# Designing a minibinder for an Elusimicrobiota nucleotidyltransferase domain-containing protein

The target is a nucleotidyltransferase domain-containing protein from Elusimicrobiota bacterium.

Target sequence: MKSLYKILAVQNQNAKKYFQNYKFYVKEIKKMLKENFKDVKVYVFGSVVRDDYRPDSDIDILIVSNEIPESLFEQAKIKVMIKKMFEDAPFEIHITNFVQYESWYKRFIKENYIEINDEN

Starting binder: MVKEIIKRQKKLFKKDEPDDKEIESLKNELKALGNKELLTSFFEQLLYYYPGKEEEIEKSYKEALKEIQ

The predicted pose of the binder on its target:
């Protein structure tokens, strides 16, 4: 019987590469999103940016676009697409528009975020 | 009660073949709870597990939304 301990150990090892190289993986996500949403901006925030994450932490990704549908179901389809790109990654996907980003997300994630672009 | 629903959902989707009866049970409990965000999260998991059934899942989601509105 393969134990839960062995499954958890494999998951932690796989997650480590995403924490150590998150900019690379999130840049690939942005490239995919830009194929359909030209205005998209992508940010990473939280413990991974502060370099104080734990093995069971999430990597919080904020996607900002006015071209992504506001429908929760359409956004769920986009989140599934992203999760399928890196199935073992501990990504937490947040989708918003520029109005909500400027009015409260930007203030909430202040100094603990970076923008993912071609030069990062 | 919400924590128990979330725990059952996690247990359900850890299996290679999620139980159809439990899927329907959780869907009904989430509809009764009336929480649109939790319902959407559950349907997101269905989309992940059943990529060939998107149209069927969307129809079921829209029906469930009507029942809680």
């Amino acid at each position: 019987m393969k134990s839960l301990y062995k499954i958890l150990a494999v998951q932690n090892q796989n997650a480590k590469k995403y924490f150590q190289n998150y900019k690379f993986y999130v840049k690939e996500i942005k490239k995919m999103l830009k194929e359909n949403f030209k205005d998209v901006k992508v940010y990473v925030f939280g413990s991974v940016v502060r370099d104080d994450y734990r093995p069971d932490s999430d990597i919080d990704i904020l996607i900002v676009s006015n071209e992504i549908p506001e429908s929760l179901f359409e956004q769920a389809k986009i989140k599934v697409m992203i999760k399928k790109m890196f199935e073992d990654a501990p990504f937490e996907i947040h989708i918003t528009n520029f109005v909500q980003y400027e009015s409260w997300y930007k203030r909430f994630i202040k100094e603990n975020y970076i923008e993912i672009n071609d030069e990062n | 009660m919400v924590k128990e629903i979330i725990k059952r959902q996690k247990k359900l989707f850890k299996k290679d073949e999620p139980d159809d009866k439990e899927i329907e049970s959780l869907k009904n409990e989430l509809k009764a709870l009336g929480n649109k965000e939790l319902l959407t999260s559950f349907f997101e998991q269905l989309l992940y597990y059943y990529p060939g059934k998107e149209e069927e899942i969307e129809k079921s989601y829209k029906e469930a939304l009507k029942e809680i509105q």

All structures and binding effects described here are computed predictions, not laboratory measurements.

## Y48D and I57E

Problem: Do the binder mutations Y48D and I57E give better predicted affinity than the starting design has?

Solution: No, poorer. Y48, in the binder's helix 3, lies against target V80, K83 and K84 and forms a backbone hydrogen bond with K84. I57, in helix 4, touches target F73. The variant cannot be placed reliably, plausibly because two acids replace nonpolar contact surface.

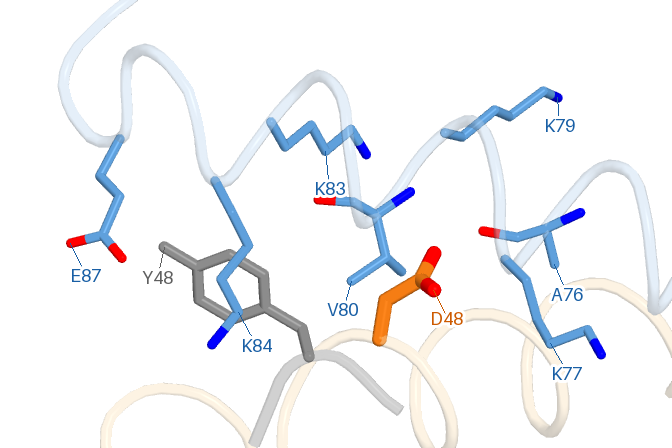
Y48D on the earlier design's pose near target V80, K83 and K84, with the old side chain gray, the new one orange and target residues blue. The close-ups each come from a single predicted structure, whose polar contacts are dashed; the text counts only contacts that most of the models share.

## Q69N

Problem: Is predicted binding increased, decreased or unchanged by Q69N?

Solution: Essentially unchanged. Neither amide makes lasting contact with the target from the binder's last position. The starting design stays.

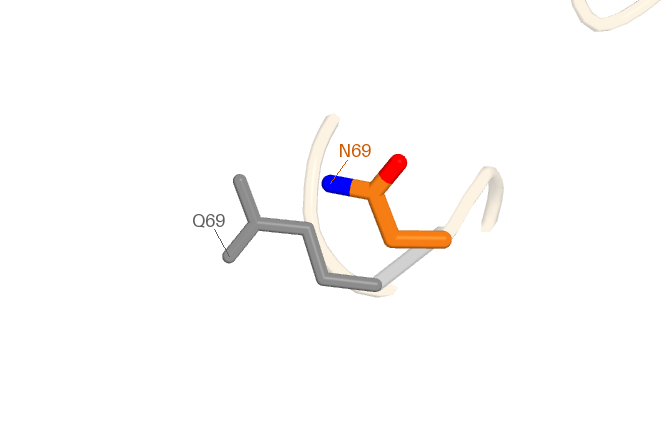
Q69N, with no target residue close enough to draw.

## L47F

Problem: Does L47F compromise predicted binding relative to the starting design?

Solution: Yes, it does. L47, in helix 3, nestles against target F73, A76 and K77. With phenylalanine, the binding pose becomes uncertain. The ring is also hydrophobic, so its size or shape is the likely problem.

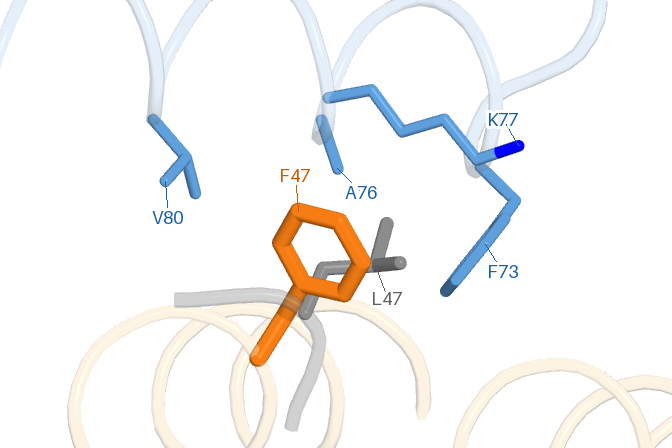
L47F beside target F73, A76, K77 and V80.

## I57M and E58N

Problem: Do I57M and E58N improve predicted affinity over the starting design?

Solution: No, affinity is poorer. Both original helix 4 residues touch target F73, and E58 also sits near the like-charged target E74. Removing that charge might seem helpful, yet no dependable pose emerges. Either mutation could be responsible.

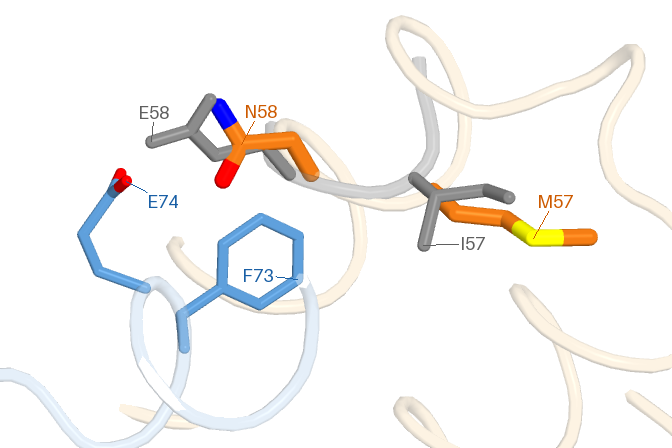
I57M and E58N on the earlier design's pose, near target F73 and E74.

## E54K and E58D

Problem: Classify the predicted effect of E54K and E58D on binding: increased, decreased or unchanged?

Solution: Decreased. E54, in helix 4, forms a salt bridge with target K77, which a lysine would probably repel. D58 stays acidic but has less reach toward target F73. The pair leaves the binder's placement unresolved.

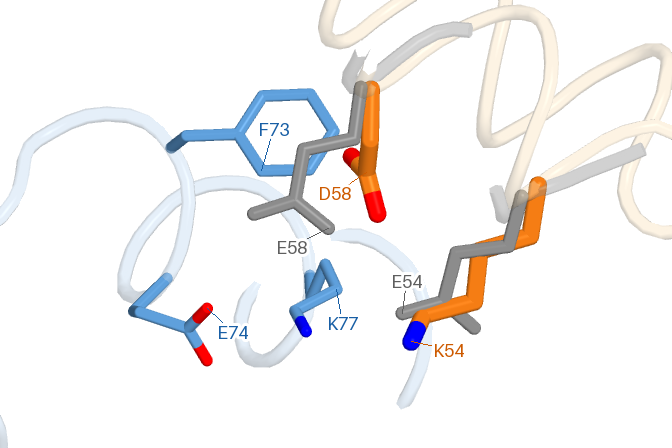
E54K and E58D on the earlier design's pose, near target F73, E74 and K77.

## E44K and E54Q

Problem: Are E44K and E54Q predicted to compromise binding?

Solution: Yes, they are. E44, in helix 3, rests against target A76 and K79 and forms a salt bridge with K83. Reversing its charge while neutralizing E54 removes both salt bridges, which may be why no convincing complex forms.

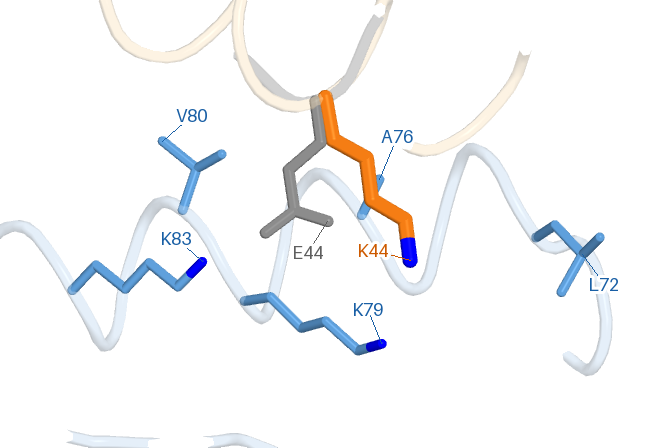
E44K on the earlier design's pose, near target A76, K79 and K83.

## E54Q and E58F

Problem: Do E54Q and E58F give better predicted affinity than the starting design has?

Solution: No, poorer, and the pose is unreliable. Phenylalanine could in principle stack with target F73, but glutamine cannot keep the salt bridge to target K77. Their separate effects are unknown.

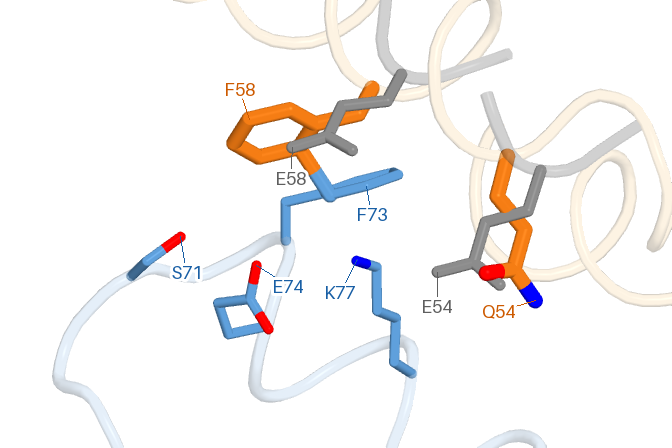
E54Q and E58F near target F73, E74 and K77.

## Y48W and E54Y

Problem: With Y48W and E54Y, does predicted binding rise, fall or hold steady?

Solution: It falls, and the binder finds no settled position. Tryptophan may fit target V80, K83 and K84 less well than tyrosine, though losing the acid opposite target K77 could be enough by itself.

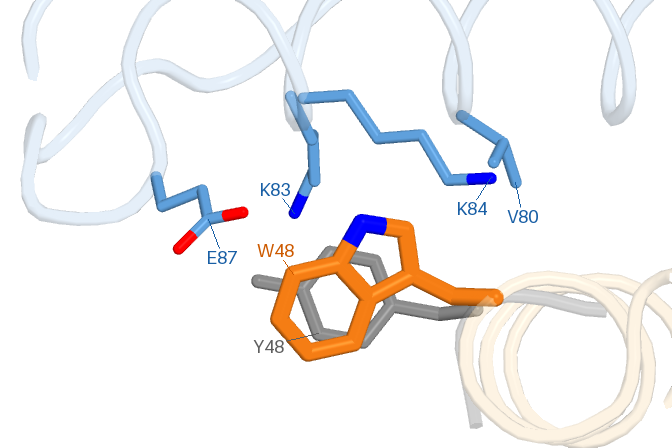
Y48W beside target V80, K83, K84 and E87.

## L47V and I57E

Problem: Do L47V and I57E compromise modelled binding?

Solution: Yes, they compromise it. Both original residues touch target F73. Shortening one and charging the other probably weakens the hydrophobic cover over that ring, and the pose becomes doubtful.

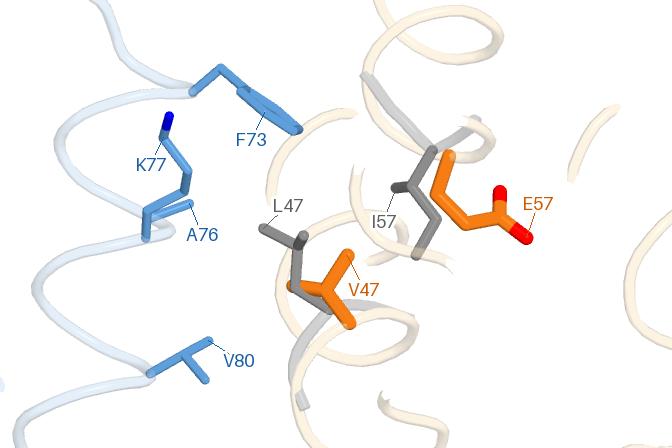
L47V and I57E on the earlier design's pose, near target F73, A76, K77 and V80.

## Y61H

Problem: Does Y61H give better predicted affinity than the starting design has?

Solution: Yes, better. Histidine keeps the contact that tyrosine makes from helix 4 to target F73. The smaller ring may fit more comfortably, although the contacts show no clear cause. This variant becomes the best design so far.

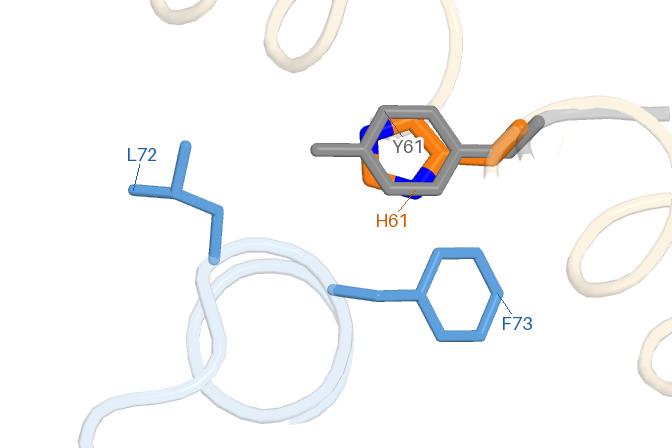
Y61H beside target L72 and F73.

## E44D and Y48D

Problem: Is predicted binding increased, decreased or unchanged by E44D and Y48D?

Solution: Greatly decreased, with no trustworthy pose. In the best design so far, Y48 also hydrogen-bonds to target E87. Aspartate lacks the ring that covers target V80 and could repel E87, while the shorter D44 may struggle to reach target K83.

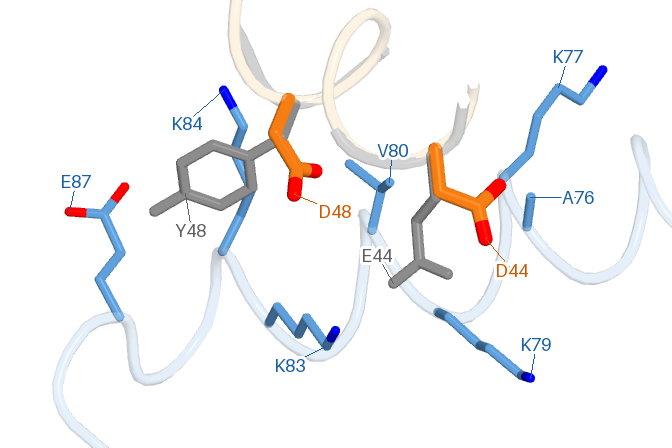
E44D and Y48D on the earlier design's pose, near target V80, K83, K84 and E87.

## E37Q and I57L

Problem: Do E37Q and I57L compromise predicted binding relative to the best design so far?

Solution: No, they improve it. Position 37, in helix 3, has no stable target contact either way, and L57 keeps the contact with target F73. Leucine retains hydrophobic character and generally suits helices, but this variant cannot apportion the credit. Both mutations carry forward.

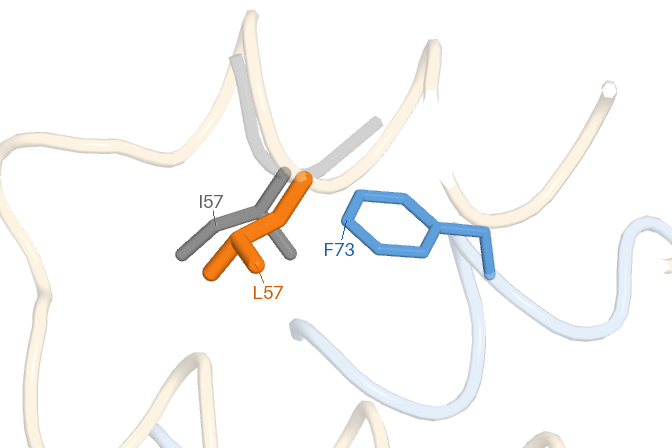
I57L beside target F73.

## M1S and P18L

Problem: Do M1S and P18L give better predicted affinity than the best design so far has?

Solution: Yes, better. Both are loop positions that stay off the target, and elsewhere binder Y48 loses a contact with target E87. The contacts do not explain the gain. Both mutations are kept.

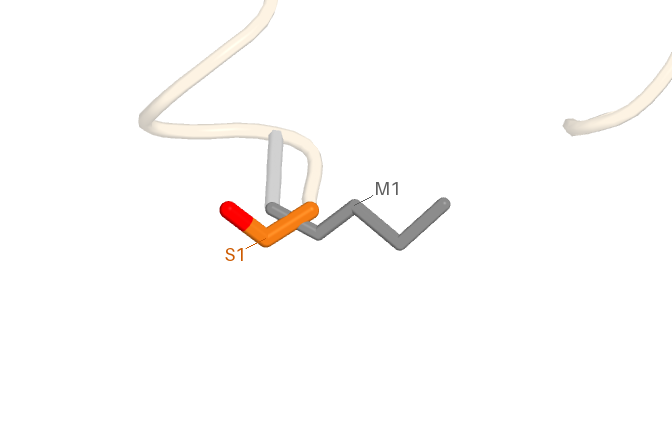
M1S, with the old binder laid onto the new pose and no target residue close enough to draw.

## T40Y and E58Y

Problem: Classify the predicted effect of T40Y and E58Y on binding: increased, decreased or unchanged?

Solution: Sharply decreased. T40, in helix 3, touches target L72, and E58 touches target F73. Two bulky rings may crowd these neighboring target residues, and the binder no longer docks convincingly.

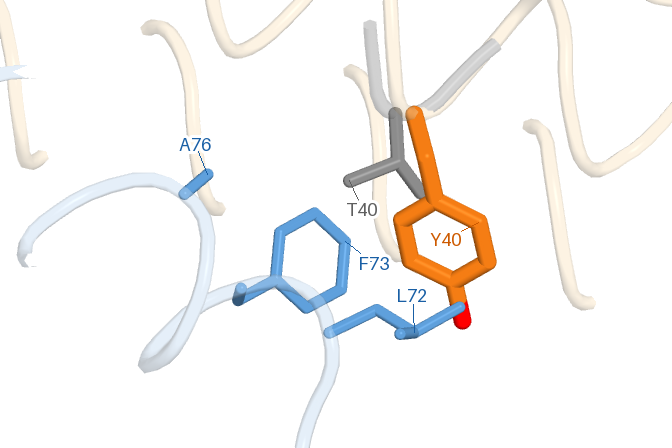
T40Y near target L72, F73 and A76.

## E58I

Problem: Does E58I compromise predicted binding?

Solution: Yes, severely. A hydrophobic residue beside target F73, with no charge to repel target E74, looks attractive, yet the pose becomes uncertain. Every variant replacing E58 has fared worse, including the one with aspartate. Glutamate's length and charge may both matter, though the contacts leave the reason open.

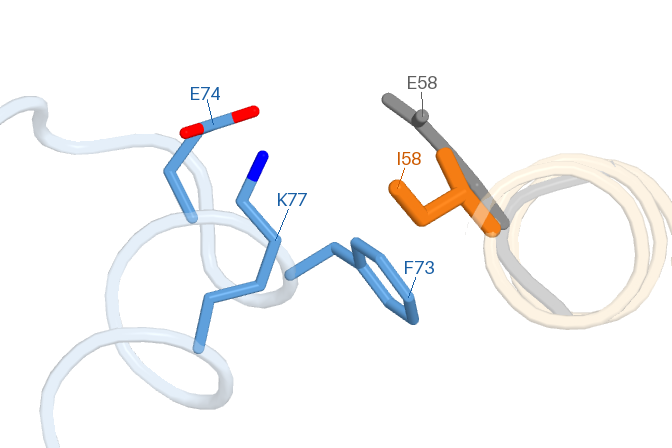
E58I on the earlier design's pose, near target F73, E74 and K77.

## Q37E

Problem: Does Q37E give better predicted affinity than the best design so far has?

Solution: No, poorer. In the best design so far, Q37 grazes target L72, and restoring glutamate loses that faint contact. A neutral amide may be easier to accommodate beside leucine. This suggests that E37Q contributed to the earlier gain, and Q37 stays.

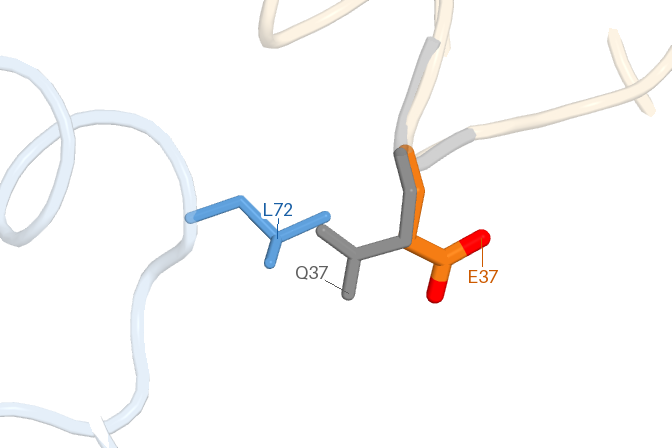
Q37E near target L72.

## E54R

Problem: With E54R, does predicted binding rise, fall or hold steady?

Solution: It falls steeply, leaving no reliable pose. Arginine puts a positive charge where E54 pairs with target K77. This single mutation supports the inference that losing the salt bridge also hurts the variants carrying K54, Q54 or Y54.

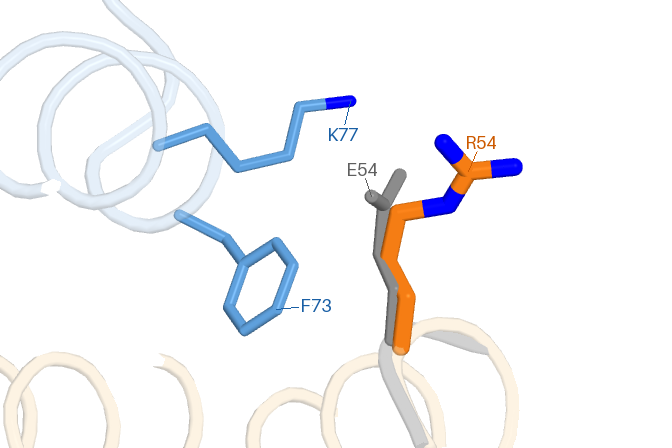
E54R on the earlier design's pose, near target F73 and K77.

## S41D and K59I

Problem: Do S41D and K59I compromise predicted binding relative to the best design so far?

Solution: No, they improve it. Neither position 41 in helix 3 nor position 59 in helix 4 engages the target, before or after. A more negative binder may suit the lysine-rich site, but that is conjecture. Both mutations carry forward.

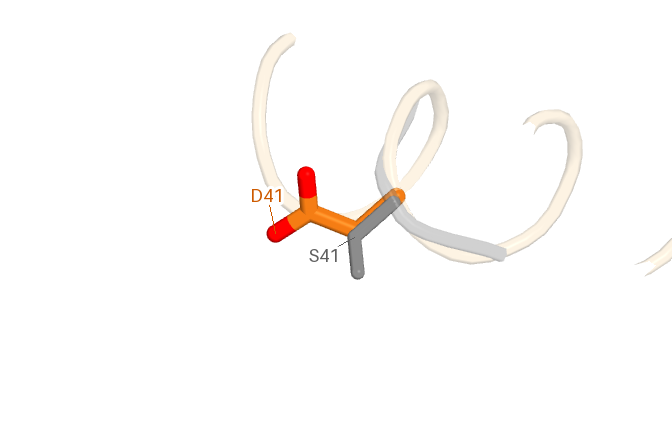
S41D, with no target residue close enough to draw.

## E17I and K31I

Problem: Do E17I and K31I give better predicted affinity than the best design so far has?

Solution: No, much poorer. Position 17, in a loop, and position 31, in helix 2, make no lasting target contact in either design, so contacts offer no explanation. Swapping two charged residues for isoleucines might disturb the binder's own fold. Neither is kept.

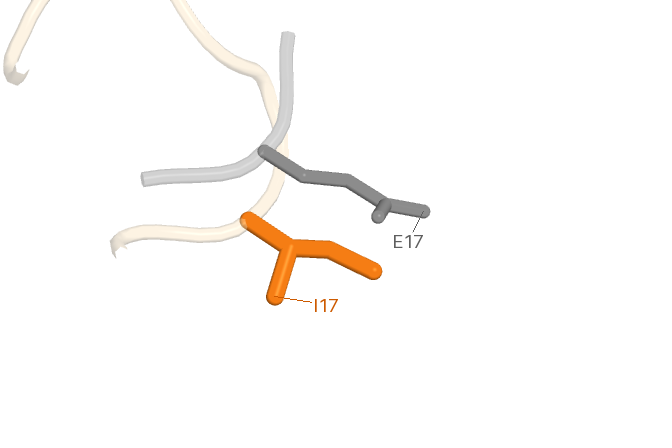
E17I, with no target residue close enough to draw.

## What this target wants from a binder

The best design overall carries M1S, P18L, E37Q, S41D, I57L, K59I and Y61H. Its predicted binding is far better than the starting design's, and its interface is modelled with confidence.

Final binder: SVKEIIKRQKKLFKKDELDDKEIESLKNELKALGNKQLLTDFFEQLLYYYPGKEEELEISHKEALKEIQ

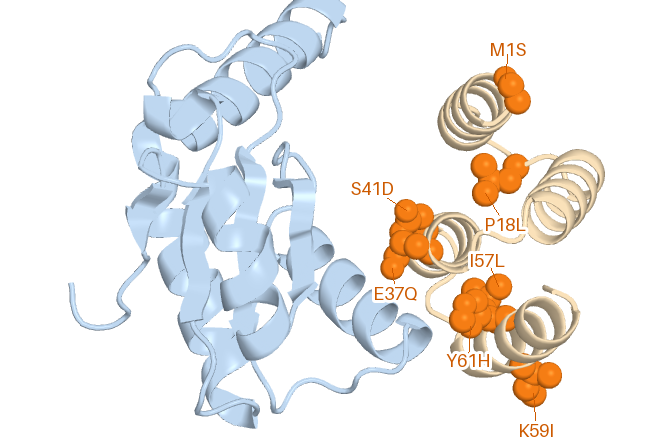
The final complex, with the target pale blue, the binder pale orange and side chains that differ from the start as orange spheres.

The predictions favor binder helices 3 and 4 covering the target's helical stretch from L72 to K84 with closely fitted nonpolar contacts and two salt bridges. Around target F73, they favor L57, H61 and E58, despite the last one's proximity to target E74. Binder L47, which finally rests against target K77 and V80, fares better than phenylalanine. Binder Y48 covers target V80, K83 and K84, while the small T40 meets target L72, with neutral Q37 preferred nearby.

The predictions also favor glutamates at binder positions 54 and 44, paired with target K77 and K83 respectively. The case for E54 is firmer, since E44, like T40 and Y48, is only ever changed alongside another residue.

The modelled outcomes argue against positive charge at binder positions 44 and 54, acids at 37, 48 and 57, larger rings at 40, 47 and 48, and replacing E58. Every retained mutation either preserves an interface contact with a similar side chain or lies outside the main contacts. Even those outlying positions need care, since they produce both predicted gains and a large loss.